Side-chain changes in a nanobody against a gamma-butyrobetaine hydroxylase-like domain

The target is a gamma-butyrobetaine hydroxylase-like N-terminal domain-containing protein from Myxococcota, or possibly one domain of it: MMSDEEVVPIEMRAPEGARVMEIDWSDGTSTRHPHVVLRGFCPCAHCQGHQGPIQWAGDFEGASLDITSIEEVGSYAVRIAWGDGHATGIYTWRHLRALGPLGEGSLDDARNARFGR

The starting binder is a nanobody (VHH) of 119 residues: QLQLVESGGGLVQAGGSLRLSCTASGRSYAMGWFRQGPGKEREFVALILVSSGNTYYADSVKGRFTISRDNAKNTLYLQMNSLKSEDTAVYYCAALVFNSLRLSLYPYWGKGTRVTVSS

Co-folded model of the target and the binder:
């Protein structure tokens, strides 16, 4: 069973035009999420299929990198809608935290990263 | 904007207990308690998610503090047991609110209630 080490967001900031989402967590840490990384690791079945690790889904650009809404899902995740109409990704707190190390890294690091479902 | 009113702070001896209360107006994703000790930054204490009722605690308070919420009274509680001098702080009630169109999750704060734990 998941331990009592589960960590949840306390604050999220995604100002228009910045193409970075910032999250402050209940453990006092913060993570930085470039939109290109969030979009590239969209966890939905269309982007990732139904099996295997979550991995880099593609090199998106333009409106595909603009977040148009963030909607809470069941207290465990957010759904992110993108400017190209893609809105099927449900990003759990665990997934968002797992992406944290990519916030300051290169896109080459992102392209090689793999995450559990 | 949400309005949050805390109460229940005071002076208590180490090993003692205290119960904080907070009344809130409006809807939120979560409600919680944060605290700020002398010369320190504000830190997370406990959180309860409104939809699920799931609770989360800072490691320093696990097993000693219990967060709960009375939906009928729209009141948040923090039961603090086995208090230590390190728990001395101003305790802030918080409501965490999503705004999907502003792409934000933002904490709204009460004005705080002081807890002093003496040895």
């Amino acid at each position: 069973m998941m331990s009592d080490e589960e960590v949840v967001p306390i604050e999220m900031r995604a100002p228009e035009g910045a193409r970075v989402m910032e999250i402050d967590w209940s453990d006092g840490t913060s993570t930085r999420h470039p939109h290109v990384v969030l979009r590239g690791f969209c966890p939905c079945a269309h982007c990732q299929g139904h099996q295997g690790p979550i991995q880099w889904a593609g090199d998106f650009e333009g409106a595909s990198l603009d977040i148009t809404s963030i909607e809470e899902v069941g207290s465990y995740a957010v759904r992110i809608a993108w400017g190209d109409g893609h809105a099927t990704g449900i990003y759990t707190w665990r997934h968002l935290r797992a992406l944290g190390p990519l916030g300051e890294g290169s896109l080459d690091d992102a392209r090689n990263a793999r995450f559990g479902r | 904007q949400l309005q949050l009113v805390e109460s229940g702070g005071g002076l208590v001896q180490a090993g003692g207990s205290l119960r904080l209360s907070c009344t809130a107006s409006g809807r939120s994703y979560a409600m919680g308690w944060f605290r700020q000790g002398p010369g320190k930054e504000r830190e997370f204490v406990a959180l309860i998610l409104v939809s699920s009722g799931n609770t989360y605690y800072a490691d320093s308070v696990k097993g000693r503090f219990t967060i709960s919420r009375d939906n009928a009274k729209n009141t948040l509680y923090l039961q603090m047991n086995s208090l230590k001098s390190e728990d001395t702080a101003v305790y802030y009630c918080a409501a965490l609110v999503f705004n999907s169109l502003r792409l934000s999750l933002y904490p709204y704060w009460g004005k705080g209630t002081r807890v002093t734990v003496s040895s």

The site centres on two stretches of target strand, Ile10 to Arg13 and Thr68 to Glu72, together with adjoining loops, Val78 on another strand and Trp93 in a helix. Residues are numbered sequentially along each chain, without an antibody numbering scheme. All structures and binding effects here come from computation, not measurement.

Each design makes one change to the parent sequence, meaning the best sequence so far.

Design 1. Binder Ser51 only grazes target Ser75. Is changing serine 51 to tyrosine predicted to weaken or strengthen association with the target? Result: It does neither, and the parent sequence stays. Tyr51 rests against target Gly74, but this loop contact seems to add little.

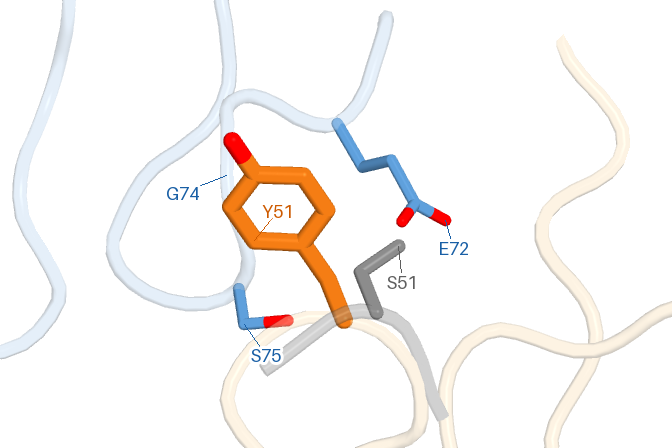
Serine 51 to tyrosine, with the old side chain in gray, the new one in orange and target Glu72, Gly74 and Ser75 in blue. Only one of the repeated predictions is pictured each time, with dashes for its possible hydrogen bonds; the text goes by what most predictions agree on, which may be fewer bonds.

Design 2. Binder Leu103 lies against target Ile67 and Ser69. Does leucine 103 to tryptophan hurt predicted binding? Result: Yes, it hurts binding. Trp103 keeps target Ile67 and reaches Ala14 and Ile70, but gives up Ser69. A broad, rigid ring may fit this stretch poorly despite its reach.

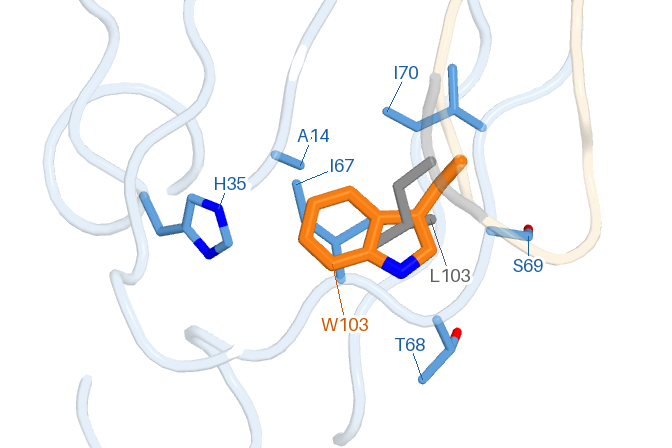
Leucine 103 to tryptophan, shown with target Ala14, Ile67, Ser69 and Ile70.

Design 3. Binder Phe98 sits on a largely hydrophobic patch formed by target Met12, Ile70, Glu72 and Val78. What is your verdict on phenylalanine 98 to tryptophan: a help, a hindrance or neither for predicted binding? Result: A hindrance. Trp98 touches the same residues. Elsewhere, binder Lys62 gains a salt bridge with target Glu6, while binder Asp59 hydrogen-bonds to the backbone of target Met2 and approaches the like-charged Glu6. The larger ring may shift the binder unfavorably, though these mixed contacts do not settle the cause.

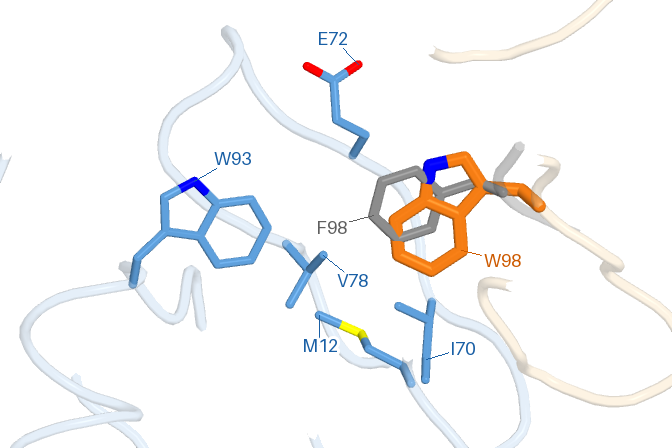
Phenylalanine 98 to tryptophan, with target Met12, Ile70, Glu72 and Val78.

Design 4. Binder Ser100 has no stable contact with the target. Hypothetically, would serine 100 to tryptophan make modelled binding worse or better? Result: Far worse. Trp100 only brushes target Ile70. The binder loop probably accommodates a large hydrophobic ring badly when there is so little to bury it against.

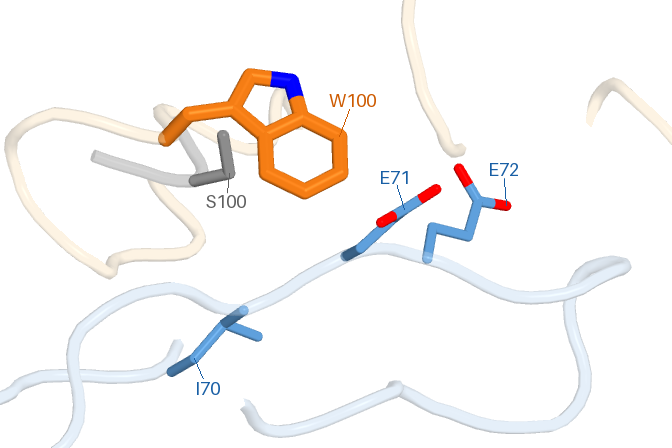
Serine 100 to tryptophan, with target Ile70, Glu71 and Glu72.

Design 5. Binder Tyr29 leans on target Glu72 and Trp93. If I change tyrosine 29 to glutamine, does predicted binding go down? Result: Yes, it drops sharply. The variant cannot be placed reliably on the target, so its contacts are unknown. A flexible, polar amide is probably a poor substitute for the flat aromatic surface.

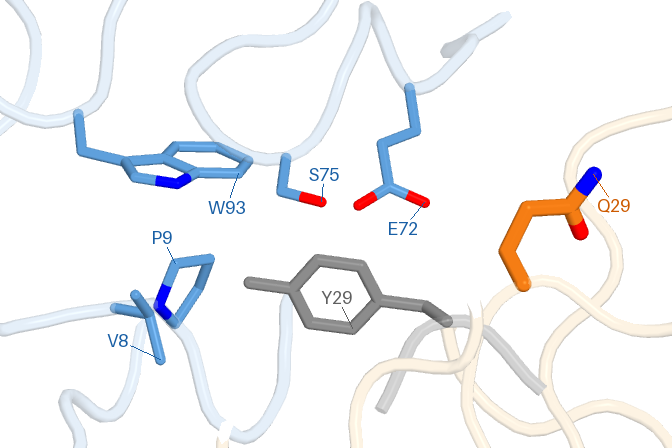
Tyrosine 29 to glutamine, with target Pro9, Glu72 and Trp93.

Design 6. Binder Leu105 lies along target Pro9, Ile10, Glu11 and Met12, and its backbone hydrogen-bonds to that of Met12. Would dropping leucine 105 to arginine from the panel mean missing a better binder? Result: No, drop it; predicted binding declines steeply. No dependable bound arrangement emerges. A long, charged side chain may disrupt both the close packing and the backbone pairing.

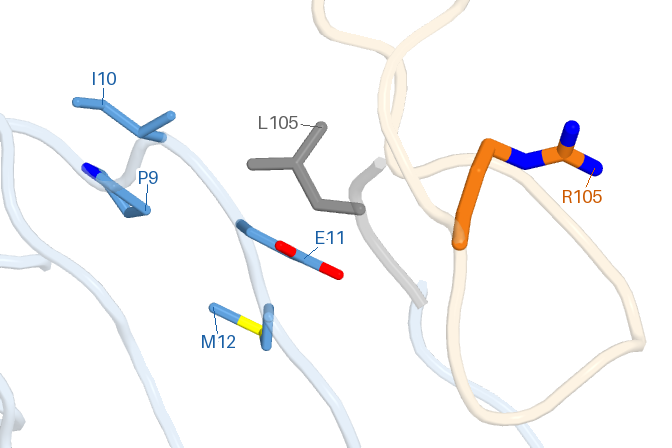
Leucine 105 to arginine, with target Pro9 through Met12.

Design 7. The parent sequence still has Ser100, which lacks a steady target partner. Is serine 100 to phenylalanine expected to weaken or strengthen the association? Result: It weakens it. Phe100 hardly reaches target Ile70, and binder Phe98 loses its contact with target Met12. As with tryptophan, a hydrophobic ring here seems to gain little, and it may disturb neighboring packing.

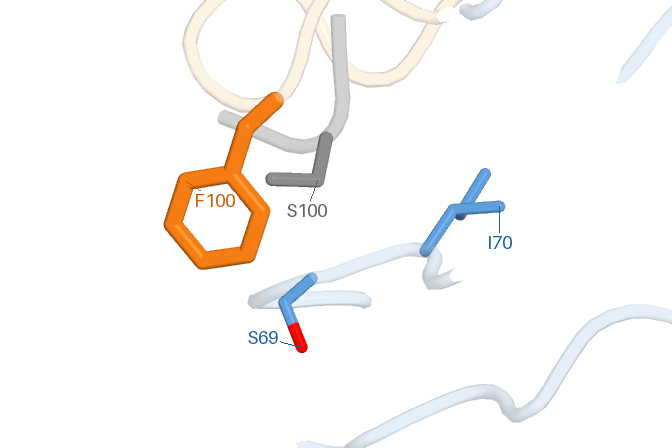
Serine 100 to phenylalanine, with target Ser69 and Ile70.

Design 8. Binder Pro107 rests on target Glu11. Does proline 107 to threonine hurt binding? Result: No, predicted binding is essentially unchanged, and the change is not kept. Thr107 skims target Ile10. Binder Tyr29, Leu49 and Ser51 pick up target Pro9, Val8 and Gly74 respectively, while binder Phe34 loses target Ile10. These gains and losses may cancel.

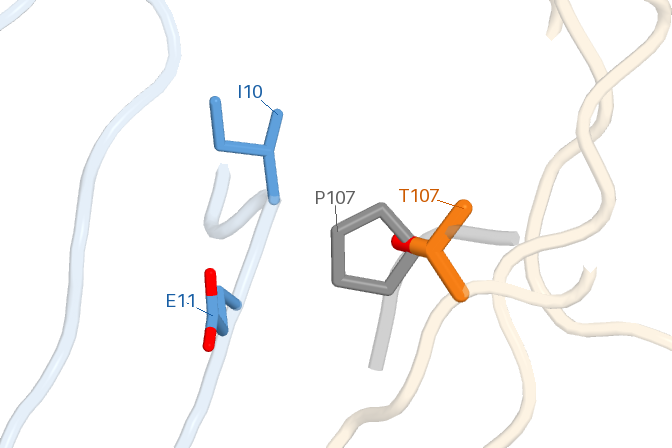
Proline 107 to threonine, with target Ile10 and Glu11.

Design 9. Binder Pro107 therefore remains against target Glu11. Is proline 107 to tyrosine a help, a hindrance or neither for modelled binding? Result: A major hindrance. The model offers no trustworthy complex to inspect. Since threonine is tolerated, the bulk of tyrosine is a likelier cause than the loss of proline itself.

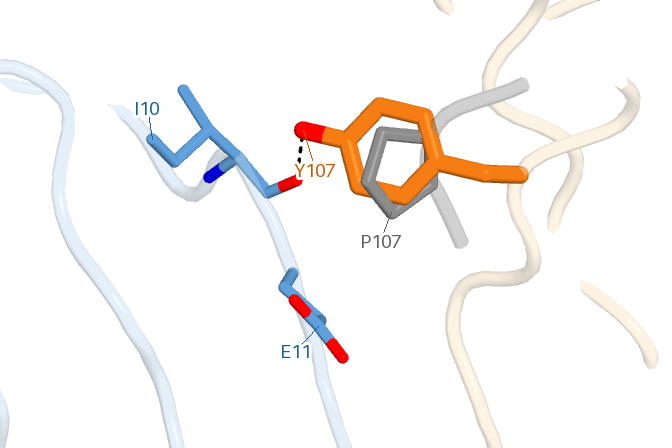
Proline 107 to tyrosine, with target Ile10 and Glu11.

Design 10. Binder Leu96 meets target Ile10, as do binder Phe34, Phe44 and Leu47. Would leucine 96 to valine make predicted binding worse or better? Result: Much worse. The binder's position on the target becomes uncertain. Valine is also hydrophobic, but it is shorter and branches nearer the backbone, so it may leave a gap in the cluster around target Ile10.

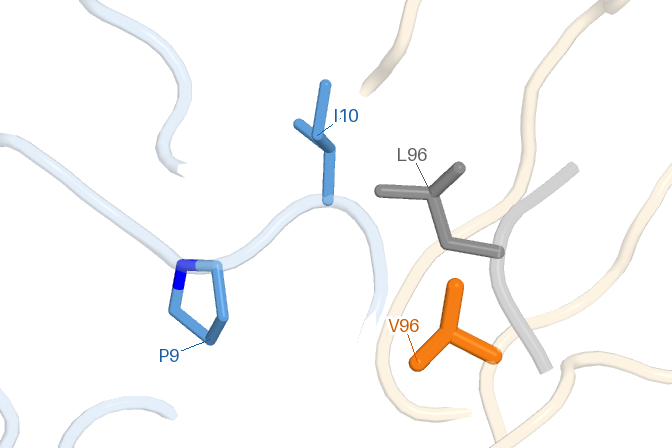
Leucine 96 to valine, with target Pro9 and Ile10.

Design 11. Binder Leu105 covers target Pro9 through Met12 and pairs with the Met12 backbone. If I change leucine 105 to tyrosine, does binding go down? Result: Yes, it is predicted to fall a long way. No reliable binding mode is found. With arginine also faring badly, this position appears to need a compact nonpolar side chain.

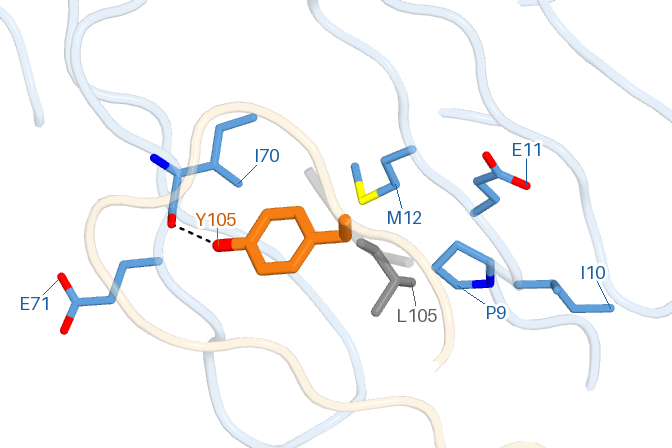
Leucine 105 to tyrosine, with target Pro9 through Met12, Ile70 and Glu71.

Design 12. Binder Pro107 touches the acidic target residue Glu11. Would leaving proline 107 to lysine off the panel mean missing a better binder? Result: No, leave it off; computed binding declines. Lys107 forms a salt bridge with target Glu11 and a hydrogen bond to the backbone of target Ile10, so the contacts alone do not explain the loss. The position may simply prefer small residues such as proline and threonine.

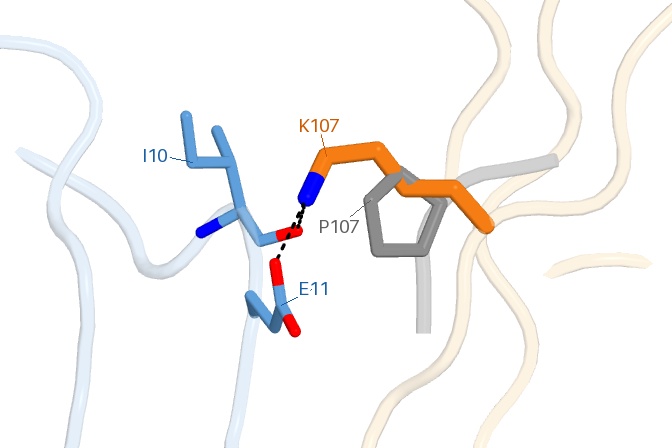
Proline 107 to lysine, with target Ile10 and Glu11.

Design 13. Binder Leu103 contacts target Ile67 and Ser69. Does leucine 103 to arginine weaken or strengthen the predicted association? Result: It strengthens it, and this design becomes the parent sequence. Arg103 lies against target Ala14, Glu16 and Ile67 through Ile70, and both its backbone and its side chain hydrogen-bond to the Ala14 backbone. Unlike tryptophan, arginine has a flexible stem with a charged tip, which probably lets it follow this surface and reach polar partners. The nearby negative charge of target Glu16 may also suit it.

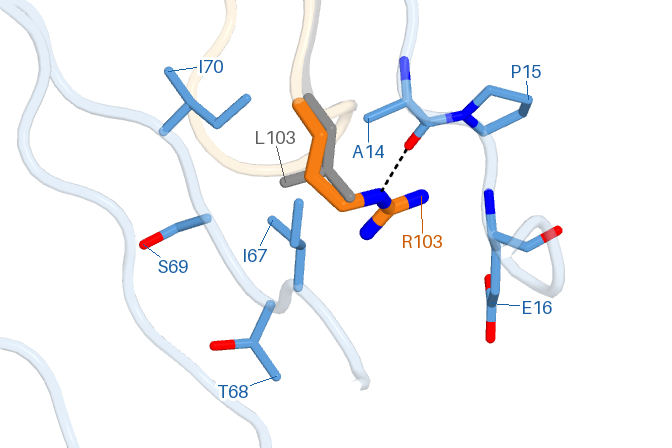
Leucine 103 to arginine, with target Ala14 through Glu16 and Ile67 through Ile70.

Design 14. In the new parent sequence, binder Tyr29 touches target Pro9, Glu72 and Trp93. Does tyrosine 29 to tryptophan hurt predicted binding? Result: No, it helps, and Trp29 joins Arg103 in the parent sequence. The new ring keeps the same partners and adds a hydrogen bond to the backbone of target Gly74. Given the glutamine result, the likely advantage is an aromatic face combined with a well-placed hydrogen-bond donor.

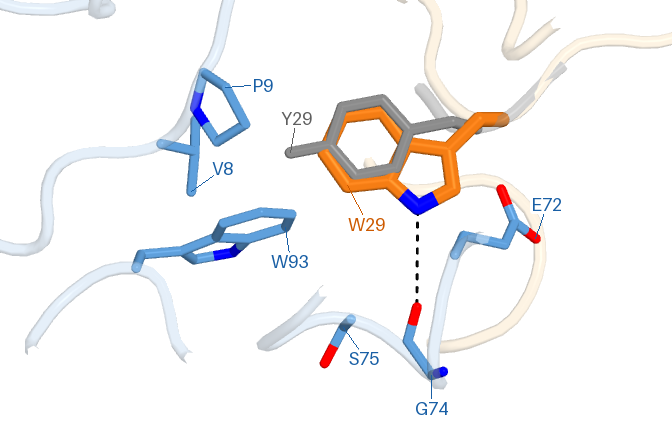
Tyrosine 29 to tryptophan, with target Pro9, Glu72, Gly74 and Trp93.

Design 15. Binder Leu47 now makes only a glancing contact with target Val8. What is your verdict on leucine 47 to valine: a help, a hindrance or neither for computed binding? Result: Neither, really, so the parent sequence keeps leucine. Val47 touches target Val8 just as lightly, which suggests that little depends on this contact.

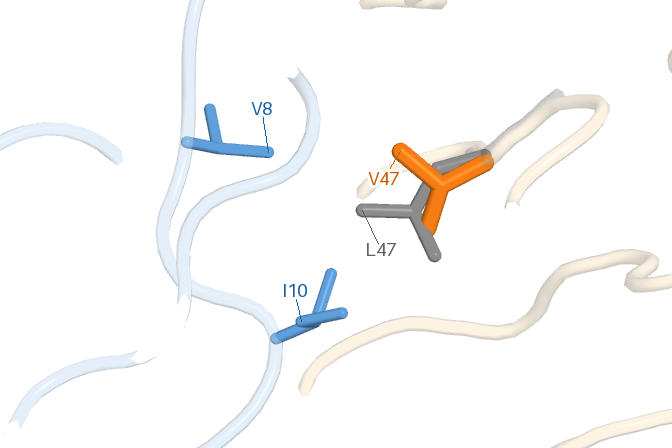
Leucine 47 to valine, with target Val8 and Ile10.

Design 16. Binder Arg103 hydrogen-bonds to target Ala14 and spans Glu16 and Ile67 through Ile70. Hypothetically, would arginine 103 to serine make modelled binding worse or better? Result: Worse. Ser103 retains only target Ile70, and binder Trp29 loses its bond to target Gly74. A new hydrogen bond from binder Asn54 to target Ser75 apparently does not compensate. Serine is probably too short to bridge the two target segments.

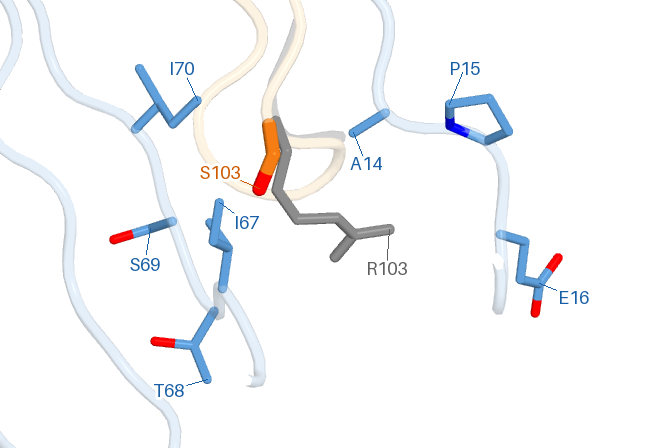
Arginine 103 to serine, with target Ala14 through Glu16 and Ile67 through Ile70.

Design 17. Binder Phe98 now nestles against target Met12, Glu72 and Val78. If I change phenylalanine 98 to isoleucine, does predicted binding go down? Result: Yes, it drops. Ile98 keeps only target Glu72, and the bond from binder Trp29 to target Gly74 disappears. Isoleucine seems too small for this patch, just as tryptophan may be too large.

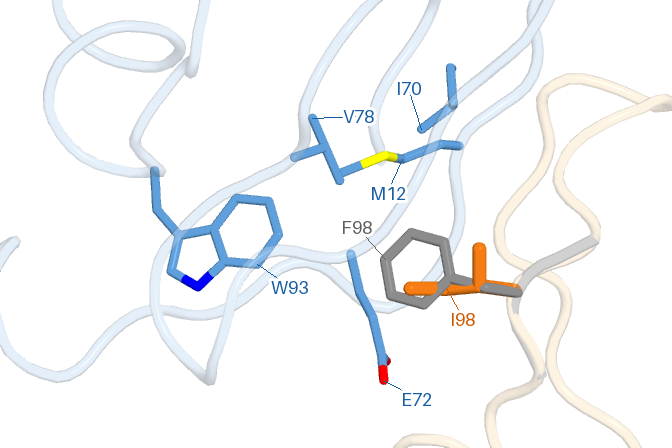
Phenylalanine 98 to isoleucine, with target Met12, Ile70, Glu72 and Val78.

Design 18. In the current parent sequence, the backbone of binder Ser100 hydrogen-bonds to that of target Ile70. Would dropping serine 100 to histidine from the panel mean missing a better binder? Result: No, it is predicted to bind about the same, and serine stays. His100 preserves the backbone bond, contacts target Ile70 and Glu71, and hydrogen-bonds to target Glu72, all without a clear benefit. Its smaller, more polar ring may be easier to accommodate than phenylalanine or tryptophan, although those results come from a different parent sequence.

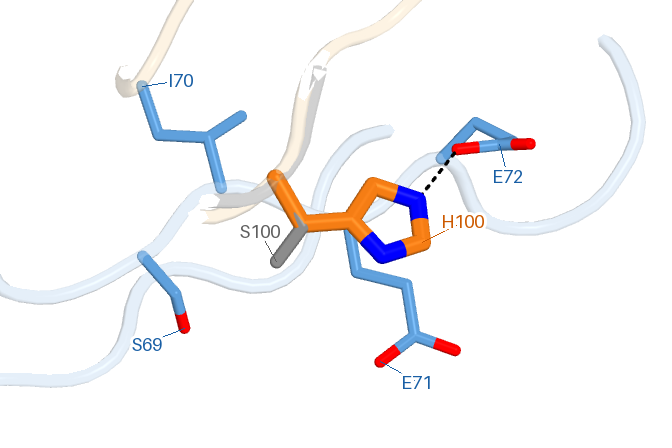
Serine 100 to histidine, with target Ser69 through Glu72.

The best overall is design 14, which carries leucine 103 to arginine and tyrosine 29 to tryptophan. It is predicted to bind far better than the starting nanobody, and its interface is modelled with confidence.

Its sequence is: QLQLVESGGGLVQAGGSLRLSCTASGRSWAMGWFRQGPGKEREFVALILVSSGNTYYADSVKGRFTISRDNAKNTLYLQMNSLKSEDTAVYYCAALVFNSLRRSLYPYWGKGTRVTVSS

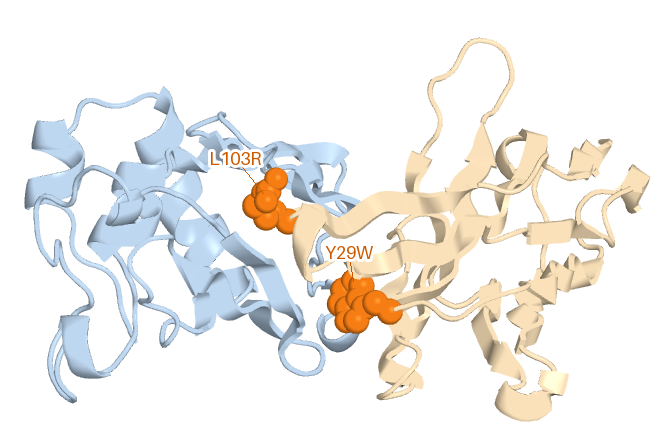
The whole final complex, with the target in pale blue, the binder in pale orange and the changed side chains, Trp29 and Arg103, as orange spheres.

Against this target, the predictions favor a closely fitted hydrophobic center. Binder Leu96 sits on target Ile10, binder Phe98 covers target Met12, Glu72 and Val78, and binder Leu105 follows target Pro9 through Met12 with a backbone bond to Met12. Every replacement tried at these positions lowers predicted binding.

Around that center, they favor side chains that both pack and hydrogen-bond to the target's backbone: an aromatic donor, tryptophan, at binder position 29 for target Gly74, and a long, flexible donor, arginine, at binder position 103 for target Ala14. The changes tried at binder positions 47 and 51 make little difference.

In the binder, the predictions argue against losing the ring at 29, shortening 96, resizing 98, putting large hydrophobic rings at 100, using tryptophan or serine at 103, and placing long or bulky residues at 105 or 107. An added contact, even a salt bridge, does not by itself improve predicted binding.